# Mutating a minibinder against the sulfur carrier protein ThiS

The target is ThiS from Pseudomonadota, a small sulfur carrier protein of thiamine biosynthesis. Its site spans a strand surface, neighbouring loops, a short helix and the C-terminal tail.

Target sequence: MPKTEGGGNKLKTENTINIEINTTPFQVAKQSTVESALTEFNAKPPYAVLLNEQFLPNSLYPRTRLTEGDKLEVISAIQGG

Starting binder, 82 residues: SEFREATAKLLRLLQSGDFEFSPEGQEFAKHVVKFIREVQEIMEGGLPKYKEKAKREMRRVIRKYKVPPEMREVLEKLISLV

In silico complex, binder last:
């Protein structure tokens, strides 16, 4: 039987993948887009995104699917000031 | 702060620009995003000598690419605040 889900937020199943957002491990559903991951991350505009060290324009967020091991960097103005 | 405001303006300009339509534009945008990340780290407690290298590299990028005037202005402002 499944034991307690870690923290109660996400299931560790075959239906998830592991990515990094700002060097922090992050788990999302398979077939997740960058847009859905940014929503789960609660990214606050304005920000810019690098996917695997490449600039990703915001027009591509809804159609860019994530894969196991992808690295997102979300750079916002709220940090750094 | 002036730094945060300049950074926010630069990020908005990256999203509204035509950078996605060319490999050169995407490379330029990548350099700008990496510069913002690096400068934010420096401002939060980084080593002073790394800031001169970061500023020098961003000025090189500005010379290499055809930078829209408004973005150049904001980039130069951000450089001056570092």
């Amino acid at each position: 039987m499944p034991k307690t889900e870690g923290g109660g937020n996400k299931l560790k199943t075959e239906n998830t993948i592991n990515i990094e957002i700002n060097t922090t491990p992050f788990q999302v559903a398979k077939q997740s887009t960058v847009e859905s991951a940014l929503t789960e991350f609660n990214a606050k505009p304005p920000y810019a995104v690098l996917l695997n060290e490449q600039f990703l324009p915001n027009s591509l967020y809804p159609r860019t699917r994530l894969t196991e091991g992808d690295k997102l960097e979300v750079i916002s103005a709220i940090q750094g000031g | 702060s002036e730094f945060r405001e300049a950074t926010a303006k630069l990020l908005r300009l990256l999203q509204s620009g035509d950078f996605e339509f060319s490999p050169e534009g995407q490379e330029f945008a990548k350099h700008v995003v990496k510069f913002i990340r690096e400068v934010q780290e420096i401002m939060e407690g980084g080593l002073p000598k790394y800031k001169e290298k970061a500023k020098r590299e961003m000025r090189r990028v500005i010379r290499k690419y055809k930078v829209p005037p408004e973005m150049r202005e904001v980039l130069e402002k951000l450089i001056s605040l570092v």

The binder's first helix lies along target Pro46, Tyr47 and Ala77, while its second covers target Leu50, Phe55 and Ile75. All structures and binding effects here are computed, and none is an experimental measurement. Each step mutates the baseline, the best binder so far, and is compared with it.

## Step 1: E20G, V33T, Q40T

Together, E20G, V33T and Q40T are predicted to be neutral. The binder loses hydrogen bonds from Glu20 to target Ser59 and from Gln40 to the backbone of target Ser76. Thr33, similar in shape to valine, keeps target Ala48, Leu50 and Ile75 but not Phe55. A new bond from binder Lys30 to the target Glu53 backbone may compensate.

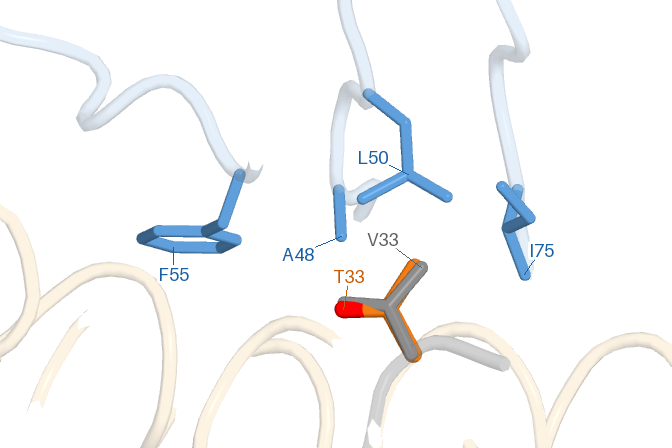
V33T beside target Ala48, Leu50, Phe55 and Ile75, with the old side chain gray, the new one orange and target residues blue. Dashes in these pictures mark polar contacts in a single prediction; the text counts only contacts that most of the models share.

## Step 2: L11F, E20I

With L11F and E20I, predicted affinity holds level. In the first helix, Phe11 gives up target Pro46 and Ser76 but reaches Ile75. In the binder's loop, Ile20 trades the hydrogen bond to target Ser59 for packing against Phe55. These exchanges may roughly cancel.

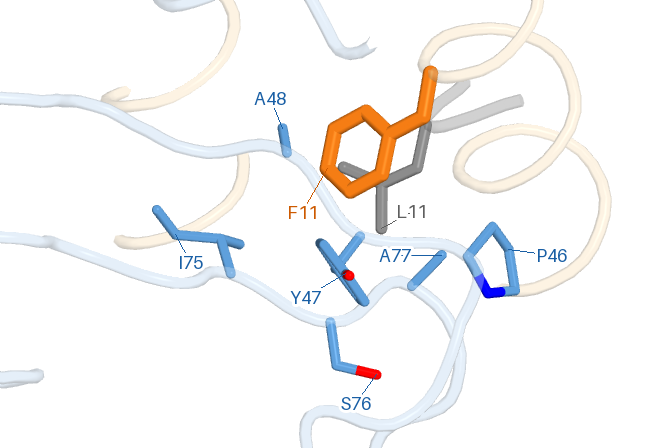
L11F among target Pro46, Tyr47, Ala48 and Ile75 to Ala77.

## Step 3: R37L, Q40L

R37L and Q40L make predicted affinity fall sharply. Binder Leu37 still rests on target Ile75 but cannot replace arginine's salt bridge to Glu73, and Leu40 cannot hydrogen-bond to the target Ser76 backbone. This stretch of the second helix seems to need polar groups.

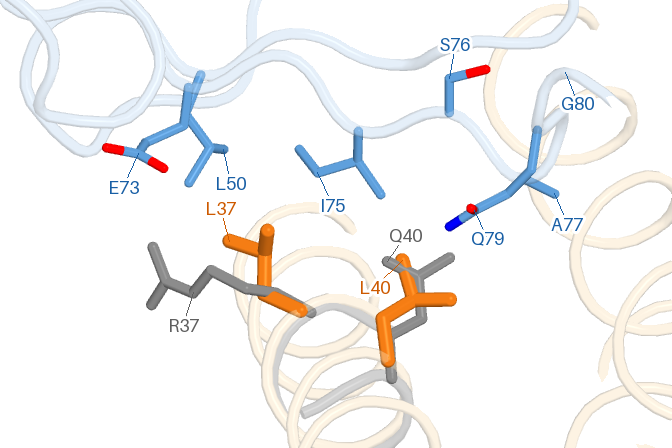
R37L and Q40L near target Glu73, Ile75 and Ser76.

## Step 4: Q15A, A29G, Q40R

The variant with Q15A, A29G and Q40R ranks lower. Binder Arg40 preserves the bond to target Ser76, but Ala15 loses glutamine's hydrogen bonds to target Tyr47 and Asn58. Gly29 only grazes target Phe55, and glycine may also loosen the helix. Either loss could be responsible.

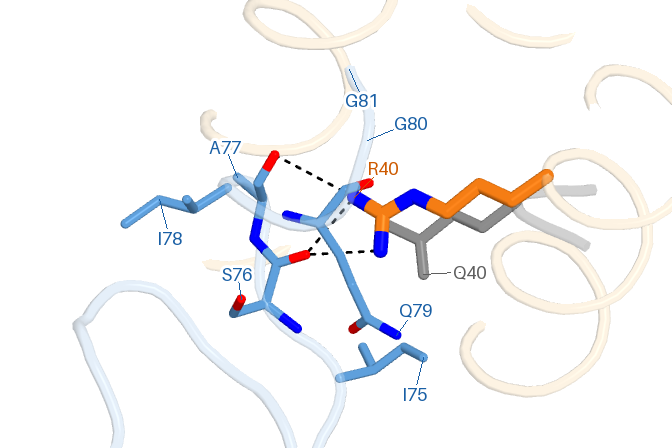
Q40R beside target Ile75 through Gly81.

## Step 5: R12Q, K34R, R37F

R12Q, K34R and R37F are jointly predicted to be deleterious. Binder Gln12 still meets target Pro46. Arg34 takes over the salt bridge to target Glu73, abandoning Leu50 and Glu53, while Phe37 spreads over target Asn22 and Glu73 to Ile75. Binder Val33 slips off target Ala48 and Phe55, so the new packing may come at the centre's expense.

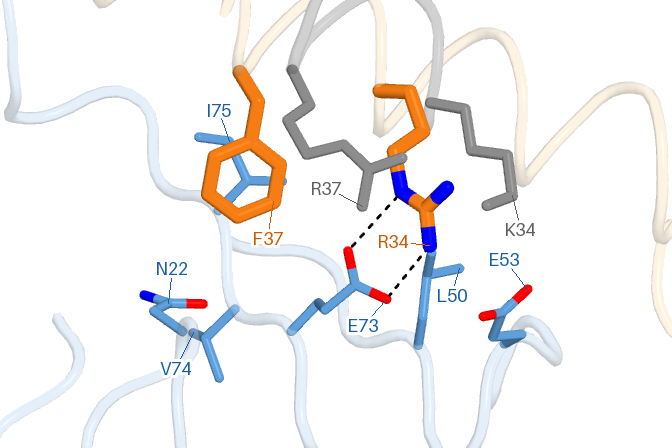
R37F and K34R near target Asn22, Leu50, Glu53, Glu73 and Ile75.

## Step 6: F3E, R4Q, Q40D

The combination F3E, R4Q and Q40D scores below the baseline. Binder position 3 makes no lasting target contact either way. Gln4 loses arginine's packing on target Ile78, and Asp40 bonds to target Gln79 instead of Ser76. Aspartate is shorter than glutamine and normally cannot donate a hydrogen bond, which may explain the switch.

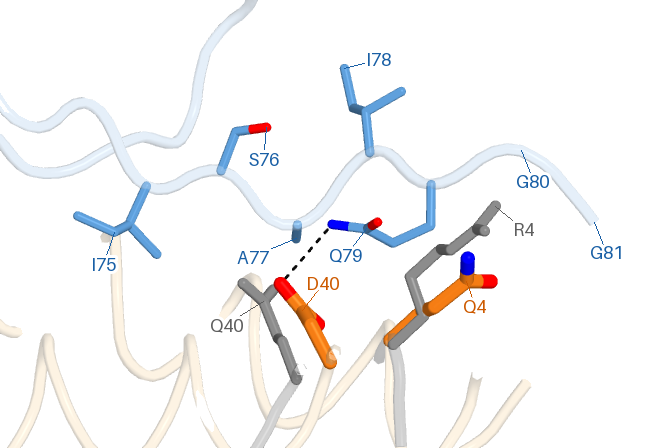
R4Q and Q40D along target Ile75 through Gly81.

## Step 7: S1V, Q26M, E44F

S1V, Q26M and E44F are predicted to be harmless. Binder Met26 settles onto target Phe55 and Pro57, Phe44 meets target Gln79, and Val1 brushes target Gly80. The contacts do not explain why this extra packing brings no gain, and the starting binder stays the baseline.

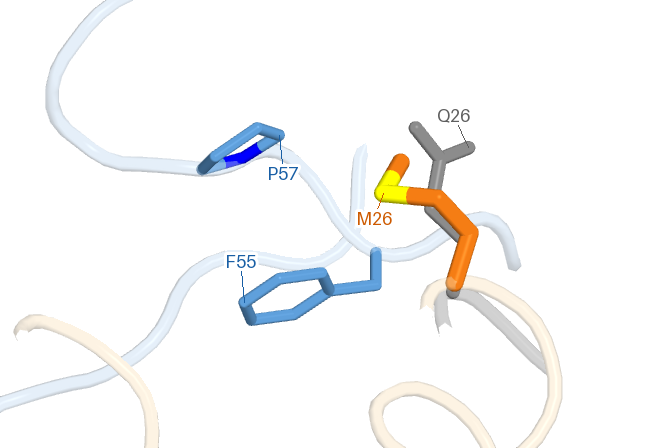
Q26M beside target Phe55 and Pro57.

## Step 8: R4F, A29Y

Predicted affinity falls with R4F and A29Y. Binder Phe4 adds target Ala77 to its Ile78 contact, and Tyr29 lies against target Phe55 as alanine did. However, binder Val33 loses target Ala48 and Phe55, suggesting that the bulky tyrosine props the second helix away.

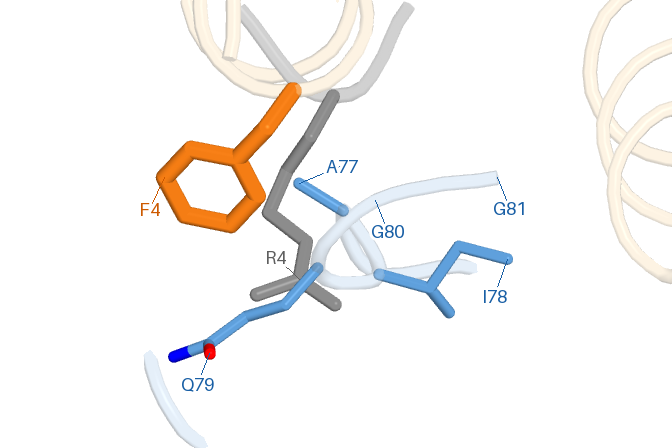
R4F beside target Ala77 through Gly81.

## Step 9: Q26V, K34M

Q26V and K34M are predicted to be beneficial, and both enter the baseline. Binder Val26 sets a compact hydrophobic group against target Phe55, which glutamine only skimmed. Met34 gives up lysine's salt bridge to target Glu53 and has little contact with Leu50. Covering Phe55 is a plausible cause, but Met26 did so without a gain in step 7, and neither mutation is tested alone.

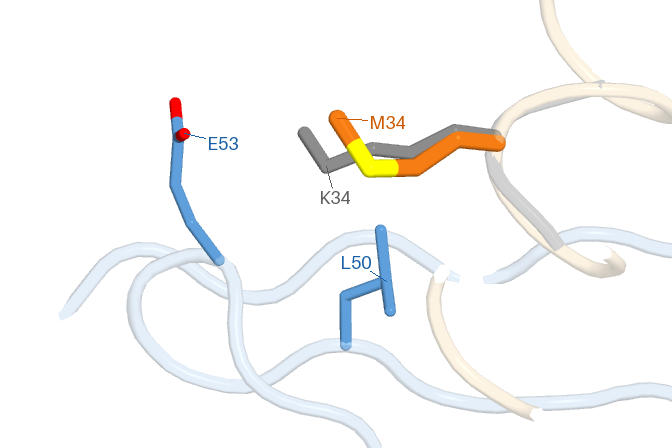
K34M near target Leu50 and Glu53.

## Step 10: A8R, L11V

The A8R and L11V pair ranks lower than the new baseline. Binder Arg8 reaches target Pro46 and Ala77 better than alanine did. The shorter Val11 keeps target Pro46 and Tyr47 but loses Ala48 and Ile75 to Ala77, probably leaving a gap.

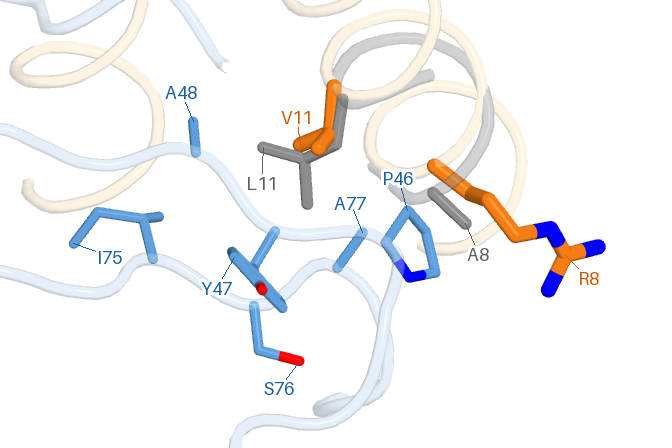
L11V and A8R near target Pro46 to Ala48 and Ile75 to Ala77.

## Step 11: L11V, R12L

L11V with R12L is predicted to be harmful. Binder Val11 shows the same shortened reach, and Leu12 loses arginine's contact with target Pro46. The repeated decline suggests that valine is too small at position 11, although each test includes another mutation.

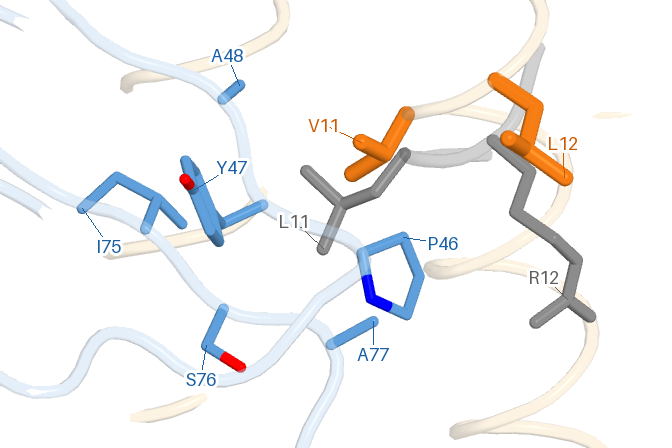
L11V and R12L near target Pro46 to Ala48 and Ile75 to Ala77.

## Step 12: L11F, R37Y, Q40M

L11F, R37Y and Q40M score far below the baseline. Binder Phe11 keeps all of leucine's partners. Tyr37 loses the salt bridge to target Glu73, Met40 loses the bond to target Ser76, and binder Ile36 leaves target Ile75. The echo of step 3 points to positions 37 and 40.

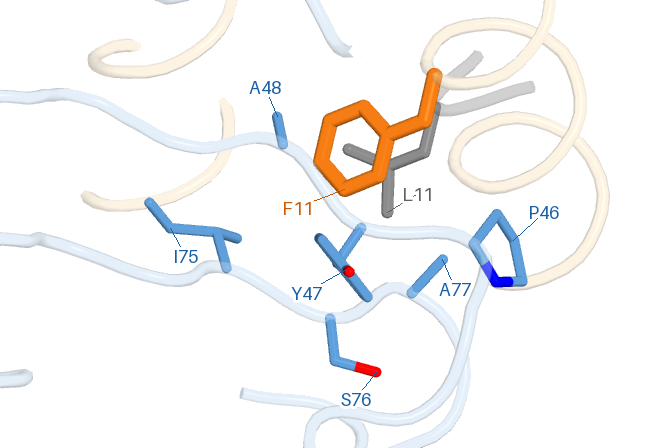
L11F among target Pro46, Tyr47, Ala48 and Ile75 to Ala77.

## Step 13: S1L, M34L, R37S

Under S1L, M34L and R37S, predicted affinity falls. Binder Leu1 stays clear of the target, and Leu34 sits more firmly on target Leu50. Ser37 loses the salt bridge to target Glu73 and most contact with Ile75. With binder Gln40 unchanged, this strengthens the case that Arg37 itself matters.

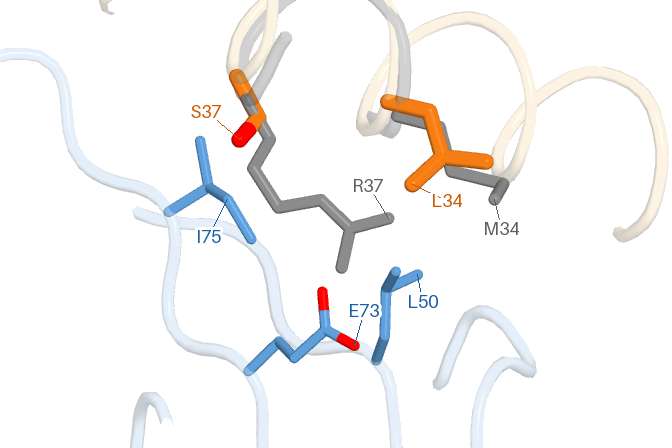
R37S and M34L near target Leu50, Glu73 and Ile75.

## Step 14: T7V, E20G, V33T

T7V, E20G and V33T rank about level with the baseline. Binder Val7 meets target Ala77 as threonine did. Gly20 forfeits the bond to target Ser59, and both Thr33 and Val26 lose target Phe55. These contacts appear dispensable here, and the baseline is kept.

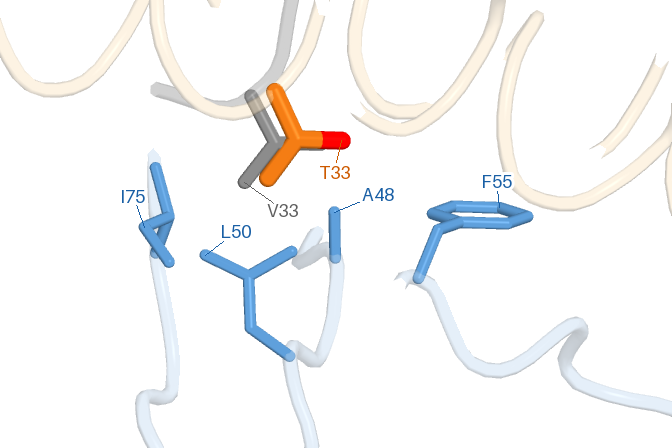
V33T beside target Ala48, Leu50, Phe55 and Ile75.

## Step 15: A8I, Q15A, V33T

Predicted affinity rises with A8I, Q15A and V33T, and all are carried forward. Binder Ile8 packs against target Pro46 and Ala77, which alanine hardly reached. Ala15 surrenders its Pro46 contact and its bond to the target Tyr47 backbone, while Thr33 keeps target Ala48, Leu50 and Ile75. Elsewhere, binder Glu20 gains a salt bridge to target Arg63, and Met34 settles onto target Leu50 and Glu53. Ile8 is a plausible contributor, but no variant isolates it.

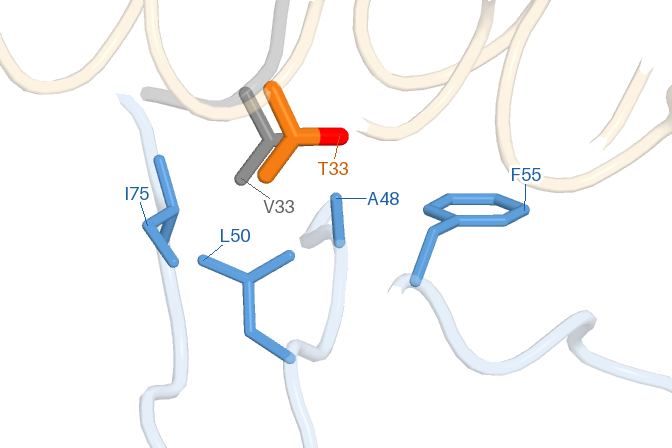
V33T beside target Ala48, Leu50, Phe55 and Ile75.

## Step 16: E20G, A29G

E20G and A29G are predicted to be strongly deleterious. Binder Gly20 loses target Ser59, Leu60 and Arg63. Gly29 and Val26 lose their hold on target Phe55, and Met34 leaves target Leu50 and Glu53. E20G was tolerated in steps 1 and 14, which casts suspicion on A29G, also present in step 4. Those baselines lacked the Arg63 salt bridge, however, so both mutations may contribute.

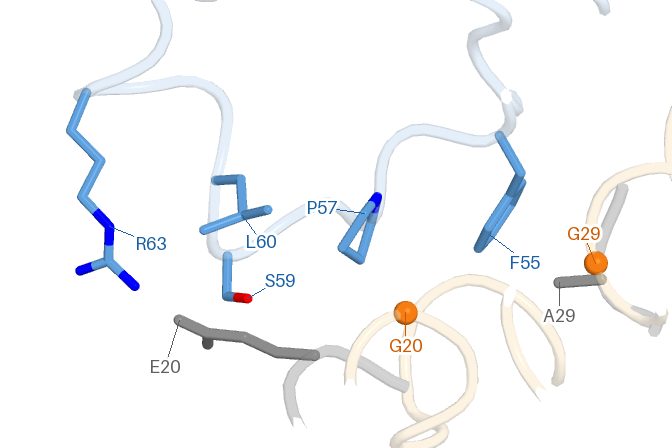
E20G and A29G near target Phe55, Pro57, Ser59, Leu60 and Arg63.

## Step 17: T7V, A15S, F21G

The set T7V, A15S and F21G is predicted to be neutral and is not kept. Binder Val7 retains target Ala77, Ser15 only brushes target Tyr47 and Asn58 as alanine did, and position 21 has no stable target contact in either form.

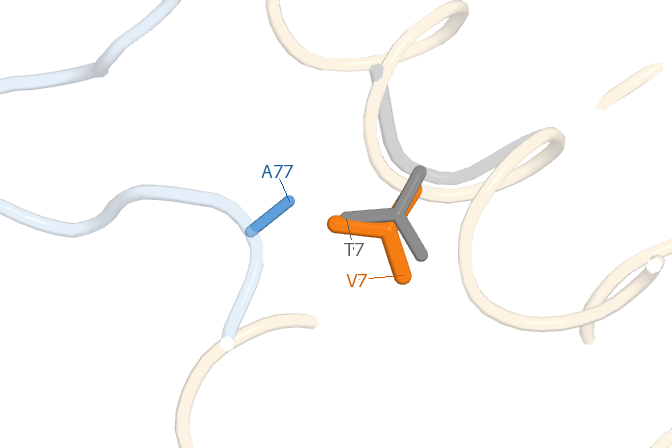
T7V beside target Ala77.

## The resulting design

The best design comes from step 15 and carries A8I, Q15A, Q26V, V33T and K34M. It ranks higher than the start, with a confidently predicted interface.

Final binder: SEFREATIKLLRLLASGDFEFSPEGVEFAKHVTMFIREVQEIMEGGLPKYKEKAKREMRRVIRKYKVPPEMREVLEKLISLV

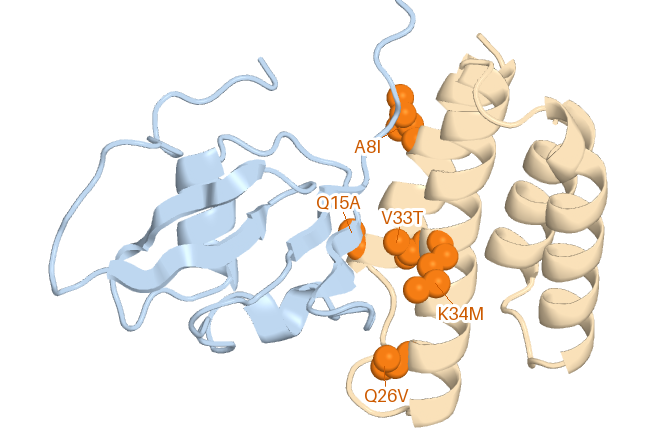
The final complex, with the target pale blue, the binder pale orange and side chains that differ from the start as orange spheres.

## What ThiS wants from a binder

The predictions favor close hydrophobic packing with polar anchors at its edge, though each preference is inferred from combined mutations. On the first helix, binder position 11 suits leucine, or possibly phenylalanine, spanning target Pro46 to Ala48 and Ile75 to Ala77. Isoleucine fits position 8, over target Pro46 and Ala77. On the second helix, binder Val26 and a small Ala29 cover target Phe55, valine or threonine at 33 meets Ala48 and Ile75, and Met34 lies over Leu50.

The best-supported polar anchor is binder Arg37, paired with target Glu73. Binder Gln40 bonds to the backbone of the target's tail, though a variant with threonine there was tolerated. Binder Glu20 is worth keeping once it reaches target Arg63.

The predictions argue against valine at binder position 11, glycine or tyrosine at 29, and replacing Arg37, above all when Gln40 also becomes hydrophobic.